Tuning a nanobody against an Asp23 family protein

The target, an Asp23 family protein from Anoxybacillus (possibly one domain of it): MRRYDAACATVATVVMMCLKERLEVVSEESTVDVQFRGLDRCTVTIALVMKSSAPVVSVCKEVQKEIVEEIRILTPFIVEHVHLIVKKLILEKTNA

The starting binder, a nanobody of 112 residues: EVQLVESGGGLVQAGGSLRLSCVASGISLGNNFLAWYRQPPGNERDWVATIVRRRGFYADSVKGRFTVSRDNAKNTLYLQMNSLEPEDTATYYCWDYESDIWGQGTLVTVSS

The two are predicted to dock like this:
């Protein structure tokens, strides 16, 4: 319970850091859930909101790889699964 | 025997600062996943901050005001608390994830 709370909060923070680095992702509308199995194994489930112009499949693959690597570097935990659910695509204006 | 001992708590006026210490014995704090929690009067123990290696992670309520750090030479974990508010009043605990060992806590009281 308490052991779980700090671990989940830390993993979720790392995941959000990864999402914020992606221009294709609307991180403030995306959500992250972290579930632990045992002491050190976790599954991350993300409901992504993305820009409609994004190459969804390639971005999701890159995000998954980045999340696994950052959790490995920054925490003692092992990510078993990263589930990405594209919840919504938001139409963006094409003005720089 | 693994033991964590917090210190540095006390009474401080709102807007003030305190630095809490957590001295470990029986383990080296090197790469350990360590956290600070706090228990406000009459409430549950809440997560405050985590340090893994040299990287700090923070609850939204303390981000920008609190800094977690460690000194390996002294085998000590620190929590620097700035811009303290009455809502920060709590007993503060350090915690080691791997061993699941808690300290006994240090009381911080922030008066208005």
């Amino acid at each position: 319970m308490r052991r779980y709370d700090a671990a989940c909060a830390t993993v979720a923070t790392v995941v959000m850091m990864c999402l914020k680095e992606r221009l294709e992702v609307v991180s403030e509308e995306s959500t992250v859930d972290v579930q632990f199995r045992g002491l050190d194994r976790c599954t991350v489930t993300i409901a992504l909101v993305m820009k409609s112009s994004a190459p969804v499949v390639s971005v999701c693959k890159e995000v998954q790889k980045e999340i696994v690597e950052e959790i490995r570097i920054l925490t003692p935990f092992i990510v078993e699964h990263v589930h990405l659910i594209v919840k919504k695509l938001i139409l963006e204006k094409t003005n720089a | 025997e693994v033991q964590l001992v917090e210190s540095g708590g006390g009474l401080v006026q709102a807007g003030g600062s305190l630095r809490l210490s957590c001295v470990a014995s029986g383990i080296s704090l090197g790469n350990n996943f360590l956290a600070w929690y706090r228990q406000p009067p009459g409430n549950e123990r809440d997560w405050v901050a985590t340090i893994v290696r040299r990287r700090g992670f923070y609850a939204d309520s303390v981000k920008g005001r609190f800094t977690v750090s460690r000194d390996n030479a002294k085998n000590t974990l620190y929590l620097q608390m700035n811009s303290l508010e009455p809502e920060d009043t709590a007993t503060y605990y350090c915690w080691d994830y791997e061993s699941d060992i808690w300290g006994q806590g240090t009381l911080v009281t922030v008066s208005s």

Nothing here is measured in a lab: the structures and the effects on binding are all computational predictions. Numbering runs sequentially along each chain and does not follow an antibody scheme.

The site has two neighbouring parts. One is a helix near the target's N terminus, which presents A6, A7, A9, T10, T13, V14 and M17, and is preceded by a loop carrying R3, Y4 and D5. The other is a mostly nonpolar patch where a helix ending in I73 and L74 runs into the loop of T75, P76 and F77, with L39 nearby.

In the starting model, the binder's F33 in CDR1 touches both parts. From CDR2, F57 lies along the first helix, T50 hydrogen bonds to target T10, and V52 and R53 meet the I73 and L74 end of the site. CDR3 faces target R3, L39 and F77, while framework residues Y37 and W47 sit by A6. Each variant is built on, and compared with, the best design so far, which we will call the working design.

1. The substitution Y97F, in CDR3, makes no real difference to predicted binding. The binder's tyrosine hydrogen bonds to the backbone of target L39 and rests against L39 and F77. Phenylalanine lacks the hydroxyl and loses that bond, but it keeps the packing and a main-chain bond to R3, and also reaches Y4. The hydroxyl therefore seems dispensable. The working design keeps Y97.

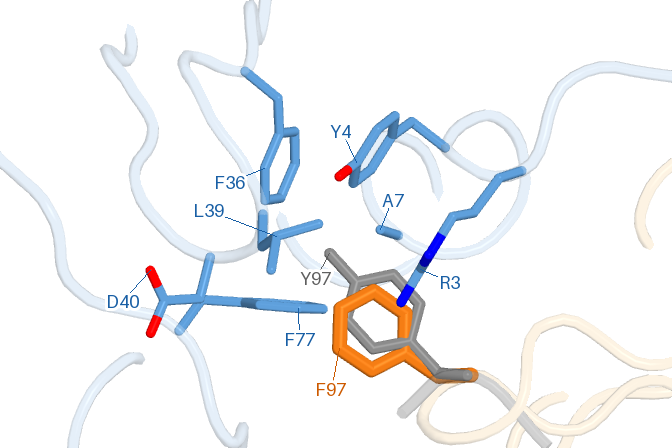
Y97F beside target R3, Y4, L39 and F77, with the old side chain in gray, the new one in orange and target residues in blue. The close-ups each come from a single predicted structure, whose polar contacts are dashed; the discussion ignores those that don't recur across predictions.

2. After R55H in CDR2 and D100Q in CDR3, the binder is expected to gain affinity. R55 lies against target M17, whereas the histidine settles on L74 and the binder's F57 takes up the M17 contact. D100 leans on target R3, but the glutamine only grazes L39, and Y97 loses its main-chain bond to R3. A compact ring may suit L74 well, though the gain cannot be assigned to either substitution alone. Both enter the working design.

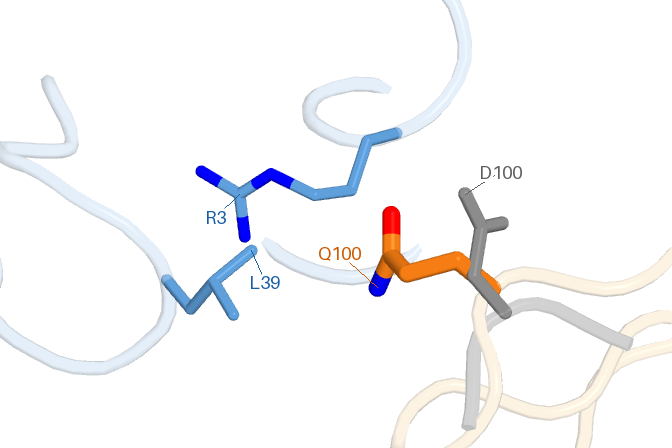
D100Q, shown with target R3 and L39.

3. With F33M in CDR1 and Y97F together, modelled binding is reduced. The ring of F33 spans target A6, A7, T10, P76 and F77, and methionine lets go of T10 and P76. F97 stays on F77 but this time loses L39 entirely. Y97F was neutral earlier, which casts suspicion on the methionine, but the background has changed and this pair cannot settle the matter. Neither is kept.

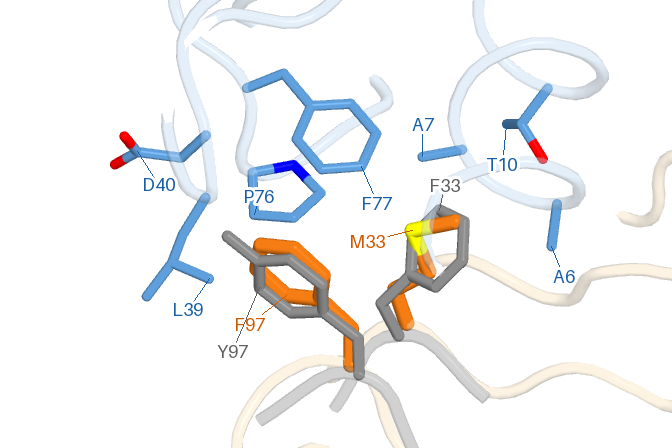
F33M and Y97F among target A6, A7, T10, L39, P76 and F77.

4. Introduce F57Q in CDR2 and the prediction is a steep decline in binding. In the working design, F57 covers target T10, T13, V14, M17 and L74, a broad surface of methyl groups and other nonpolar atoms. With glutamine, no reliable bound arrangement emerges, so there are no new contacts to read. A flexible, polar amide is probably a poor cover for this surface. F57 stays.

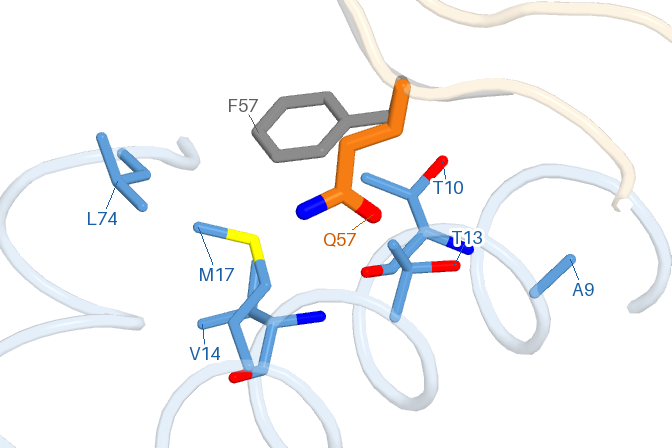
F57Q near target T10, T13, V14, M17 and L74, with the variant overlaid on the earlier design's pose.

5. With F57L, predicted binding deteriorates sharply. Leucine preserves the greasy character of the position, yet the complex cannot be modelled with confidence. Being hydrophobic is evidently not enough, and the reach and flat face of the ring may be needed to stretch from the first helix to target L74. The working design is unchanged.

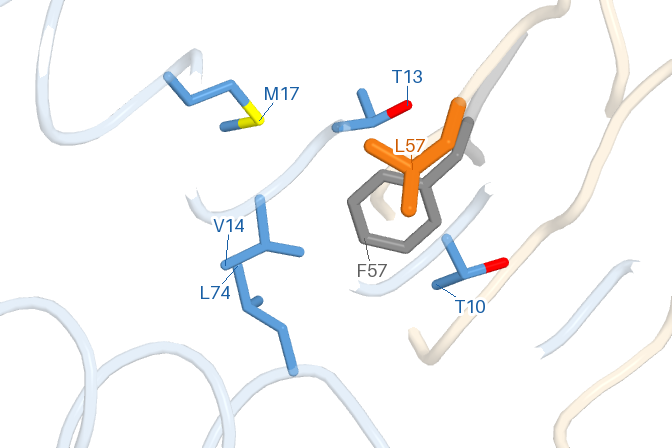
F57L with target T10, T13, V14, M17 and L74.

6. The R53A variant, in CDR2, has a predicted loss of affinity. The binder's arginine hydrogen bonds to the backbone of target R72, I73 and T75, and alanine makes no lasting contact. The end of a helix exposes carbonyl oxygens that welcome a positively charged donor, which probably explains the cost of removing one. R53 is retained.

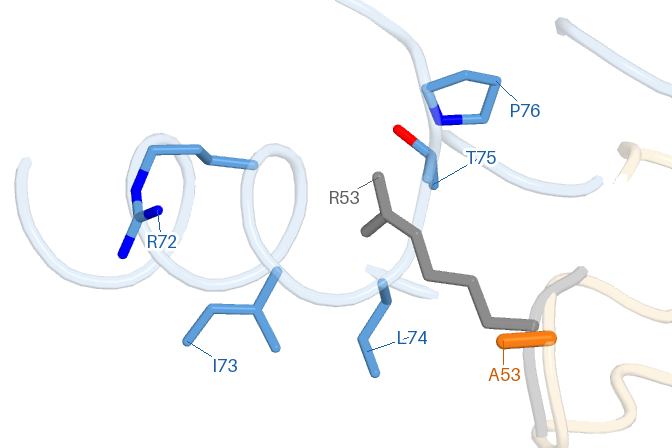
R53A beside the target stretch from R72 to P76.

7. For R53K, the computed change in binding is negligible. Lysine keeps the hydrogen bond to the backbone of target I73 and gives up those to R72 and T75. A long, positively charged donor seems sufficient here, even without arginine's wider network. With nothing gained, the working design keeps arginine.

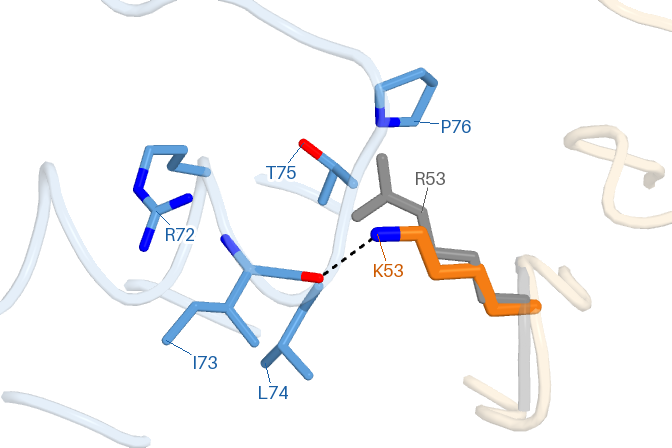
R53K with target R72, I73, L74, T75 and P76.

8. After Y97L, the binder is predicted to bind better than the working design. Leucine gives up the tyrosine's packing and hydrogen bond at target L39 and rests on F77 alone. Elsewhere, binder K63 comes close to target K20, a pairing of like charges that should not help. These contacts do not explain the gain, though a smaller nonpolar side chain may fit more easily beside F77. L97 is carried forward.

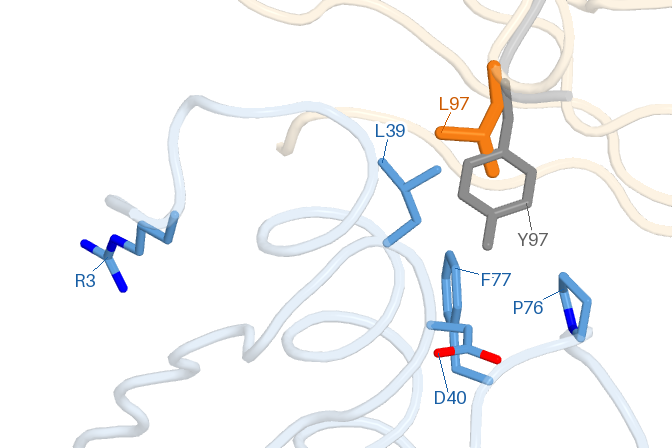
Y97L near target R3, L39, P76 and F77.

9. Following H55S, modelled binding is greatly reduced. Histidine rests on target L74, while serine finds no consistent partner, and the whole binder shifts. Its F33 leaves A6, A7 and F77 for T13, its T50 also meets T13, and its V52 picks up M17. The ring at 55 may be a brace that holds the other residues in register. H55 stays.

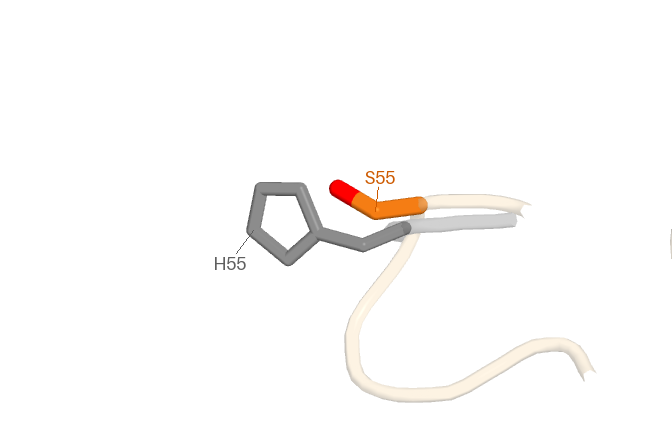
H55S, with the earlier binder overlaid on the variant's pose and no target residue near enough to draw.

10. Introduce L97N and you get a large decline in predicted binding. The leucine's contact with target F77 gives way to a model with no dependable placement of the binder. Asparagine is about the size of leucine but polar, so the position appears to need a nonpolar surface against F77, something tyrosine and phenylalanine also supply. L97 remains.

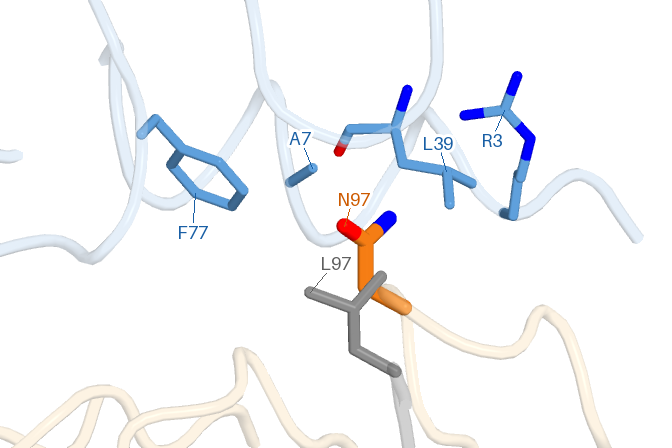
L97N with target R3, A7, L39 and F77.

11. With R53M, computed binding falls a long way. In the current working design, arginine hydrogen bonds to the backbone of target I73, and the methionine variant yields no trustworthy complex. Methionine has length but neither charge nor a donor group, which fits the idea that these are what arginine and lysine contribute. The contacts do not show why it fares worse than alanine did on an earlier background. R53 is kept.

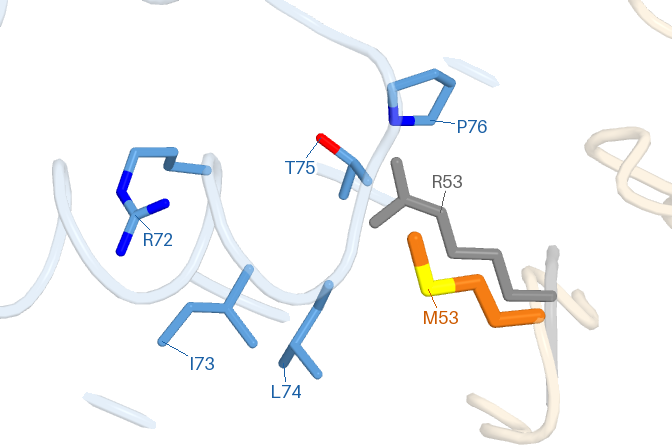
R53M alongside target residues R72 to P76.

12. The Y58K variant, in CDR2, comes with a predicted drop in affinity. The tyrosine only brushes target T13, and lysine has no persistent contact at all. Binder R53 even gains a hydrogen bond to the backbone of target R72. The contacts leave this loss unexplained, and an indirect effect of the new charge is only a guess. Y58 stays.

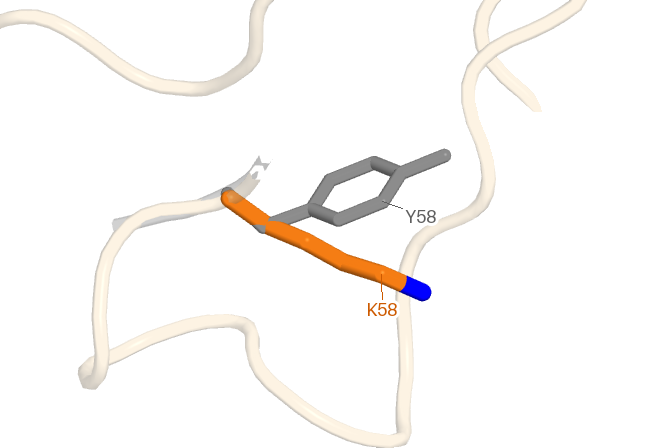
Y58K, with no target residue close enough to be drawn.

13. For F33M on its own, the predicted change is a large decrease in binding. Here F33 sits against target A6, A7, T10 and F77, and with methionine the binder has no convincing docked position. This variant isolates the substitution that was paired in variant 3, although now alongside L97. A rigid ring seems to join the two parts of the site in a way a flexible chain cannot. F33 is retained.

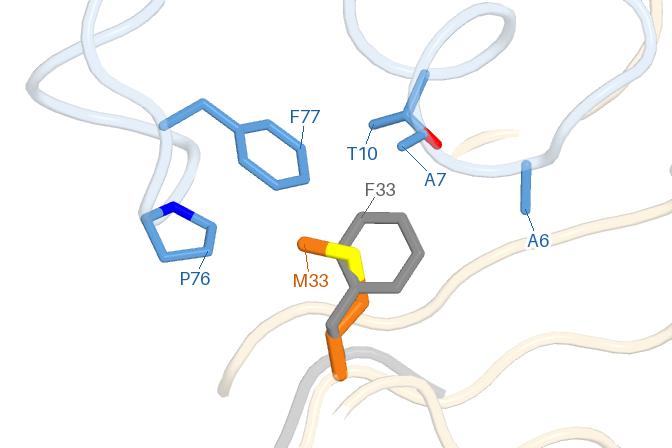
F33M by target A6, A7, T10, P76 and F77, with the variant superimposed on the earlier design's pose.

14. After F57I, the binder is expected to lose much of its affinity. The phenylalanine contacts target T10, V14 and L74, whereas isoleucine leaves the binding geometry unresolved. Together with glutamine and leucine, this suggests that the position depends on the size and shape of an aromatic ring. The working design keeps F57.

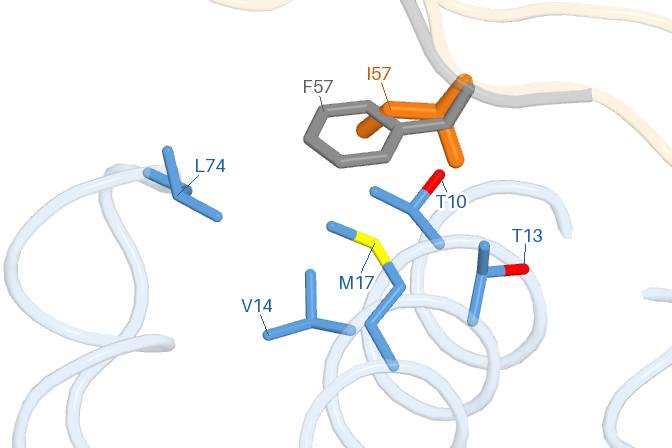
F57I with target T10, T13, V14, M17 and L74, the variant placed on the earlier design's pose.

15. With V52W in CDR2, modelled binding is improved. Valine at this stage reaches only target P76, while tryptophan spreads across L74, T75 and P76. The neighbouring binder residue R53 loses its hydrogen bond to I73, so that bond is not indispensable in every setting. The broad indole plausibly buries enough of this patch to outweigh it. W52 joins the working design.

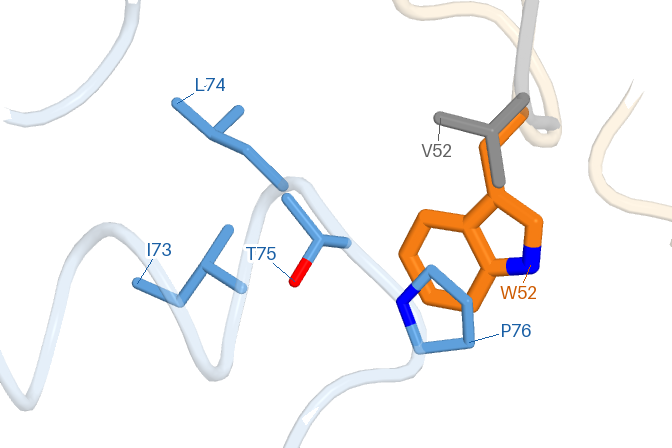
V52W against target I73, L74, T75 and P76.

16. Introduce Y58L and there is no appreciable shift in predicted binding. Neither the tyrosine nor the leucine holds a regular contact with the target. Position 58 thus appears to need no ring, although the lysine result warns that it is not free to be anything. The working design keeps Y58.

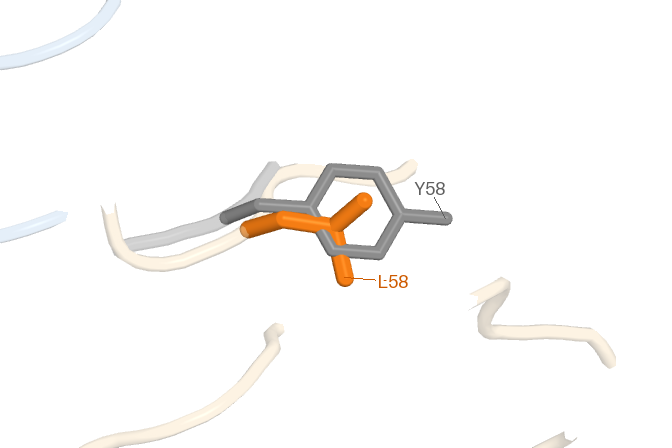
Y58L, with no target residue within drawing distance.

17. After W52A, predicted binding weakens. Alanine only skims target L74, T75 and P76, the residues that tryptophan covers. Binder R53 regains hydrogen bonds to the backbone of R72 and I73 and also leans on L74, but this does not make up the difference. As with the step up from valine, covering the patch seems to be worth more than those bonds. W52 stays.

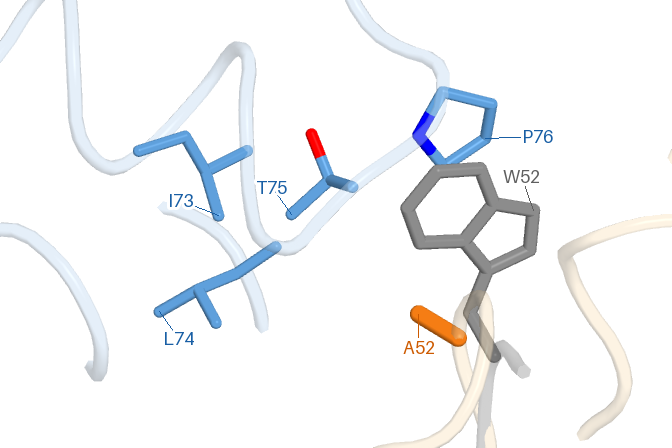
W52A with target I73, L74, T75 and P76.

18. The H55Y variant has about the same predicted affinity as the working design. Tyrosine lies against target L74 just as histidine does. Set beside the serine result, this suggests that the position needs enough bulk to reach L74, and that either ring provides it. H55 is kept.

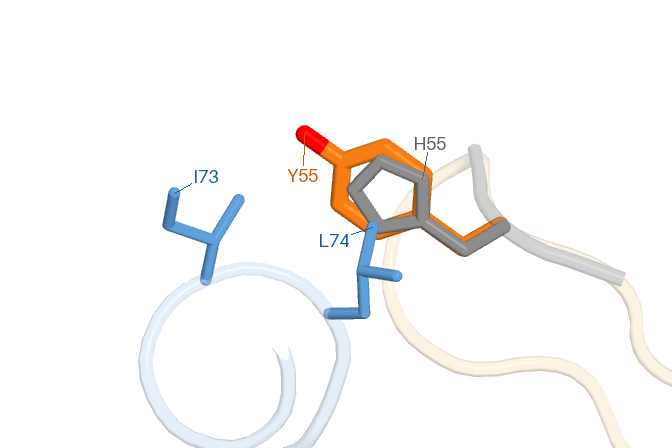
H55Y next to target I73 and L74.

The best design overall is the one from variant 15, which carries V52W, R55H, Y97L and D100Q. It is predicted to bind far better than the starting nanobody, and its modelled interface is of moderate confidence.

Its sequence: EVQLVESGGGLVQAGGSLRLSCVASGISLGNNFLAWYRQPPGNERDWVATIWRRHGFYADSVKGRFTVSRDNAKNTLYLQMNSLEPEDTATYYCWDLESQIWGQGTLVTVSS

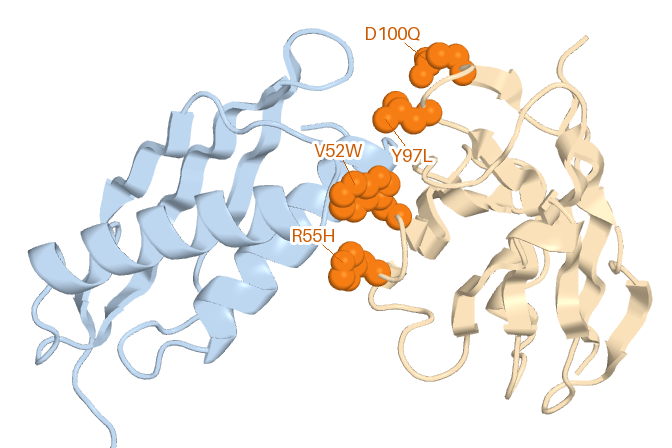
The whole final complex, with the target in pale blue, the binder in pale orange and the side chains that differ from the start as orange spheres.

What does this target want from a binder? The predictions favor broad, mostly aromatic side chains over its two neighbouring surfaces. Binder F33 joins target A6, A7 and T10 to P76 and F77, and F57 joins T10, T13 and V14 to L74, with phenylalanine preferred to every replacement tried at either position. Around target L74 to P76, the models favor a large tryptophan at 52 and a ring at 55, either histidine or tyrosine. Position 97 does best with nonpolar leucine against target F77.

Position 53 favors arginine or lysine near the backbone at the helix end, though this was tested only before W52 arrived. Binder Y37, W47, T50 and W95 also contact the target around A6, A9 and T10, but they are never varied, and Q100 is never tested alone. The predictions argue against giving up the rings at 33 and 57, small residues at 52 and 55, a polar amide at 97, uncharged side chains at 53, and lysine at 58.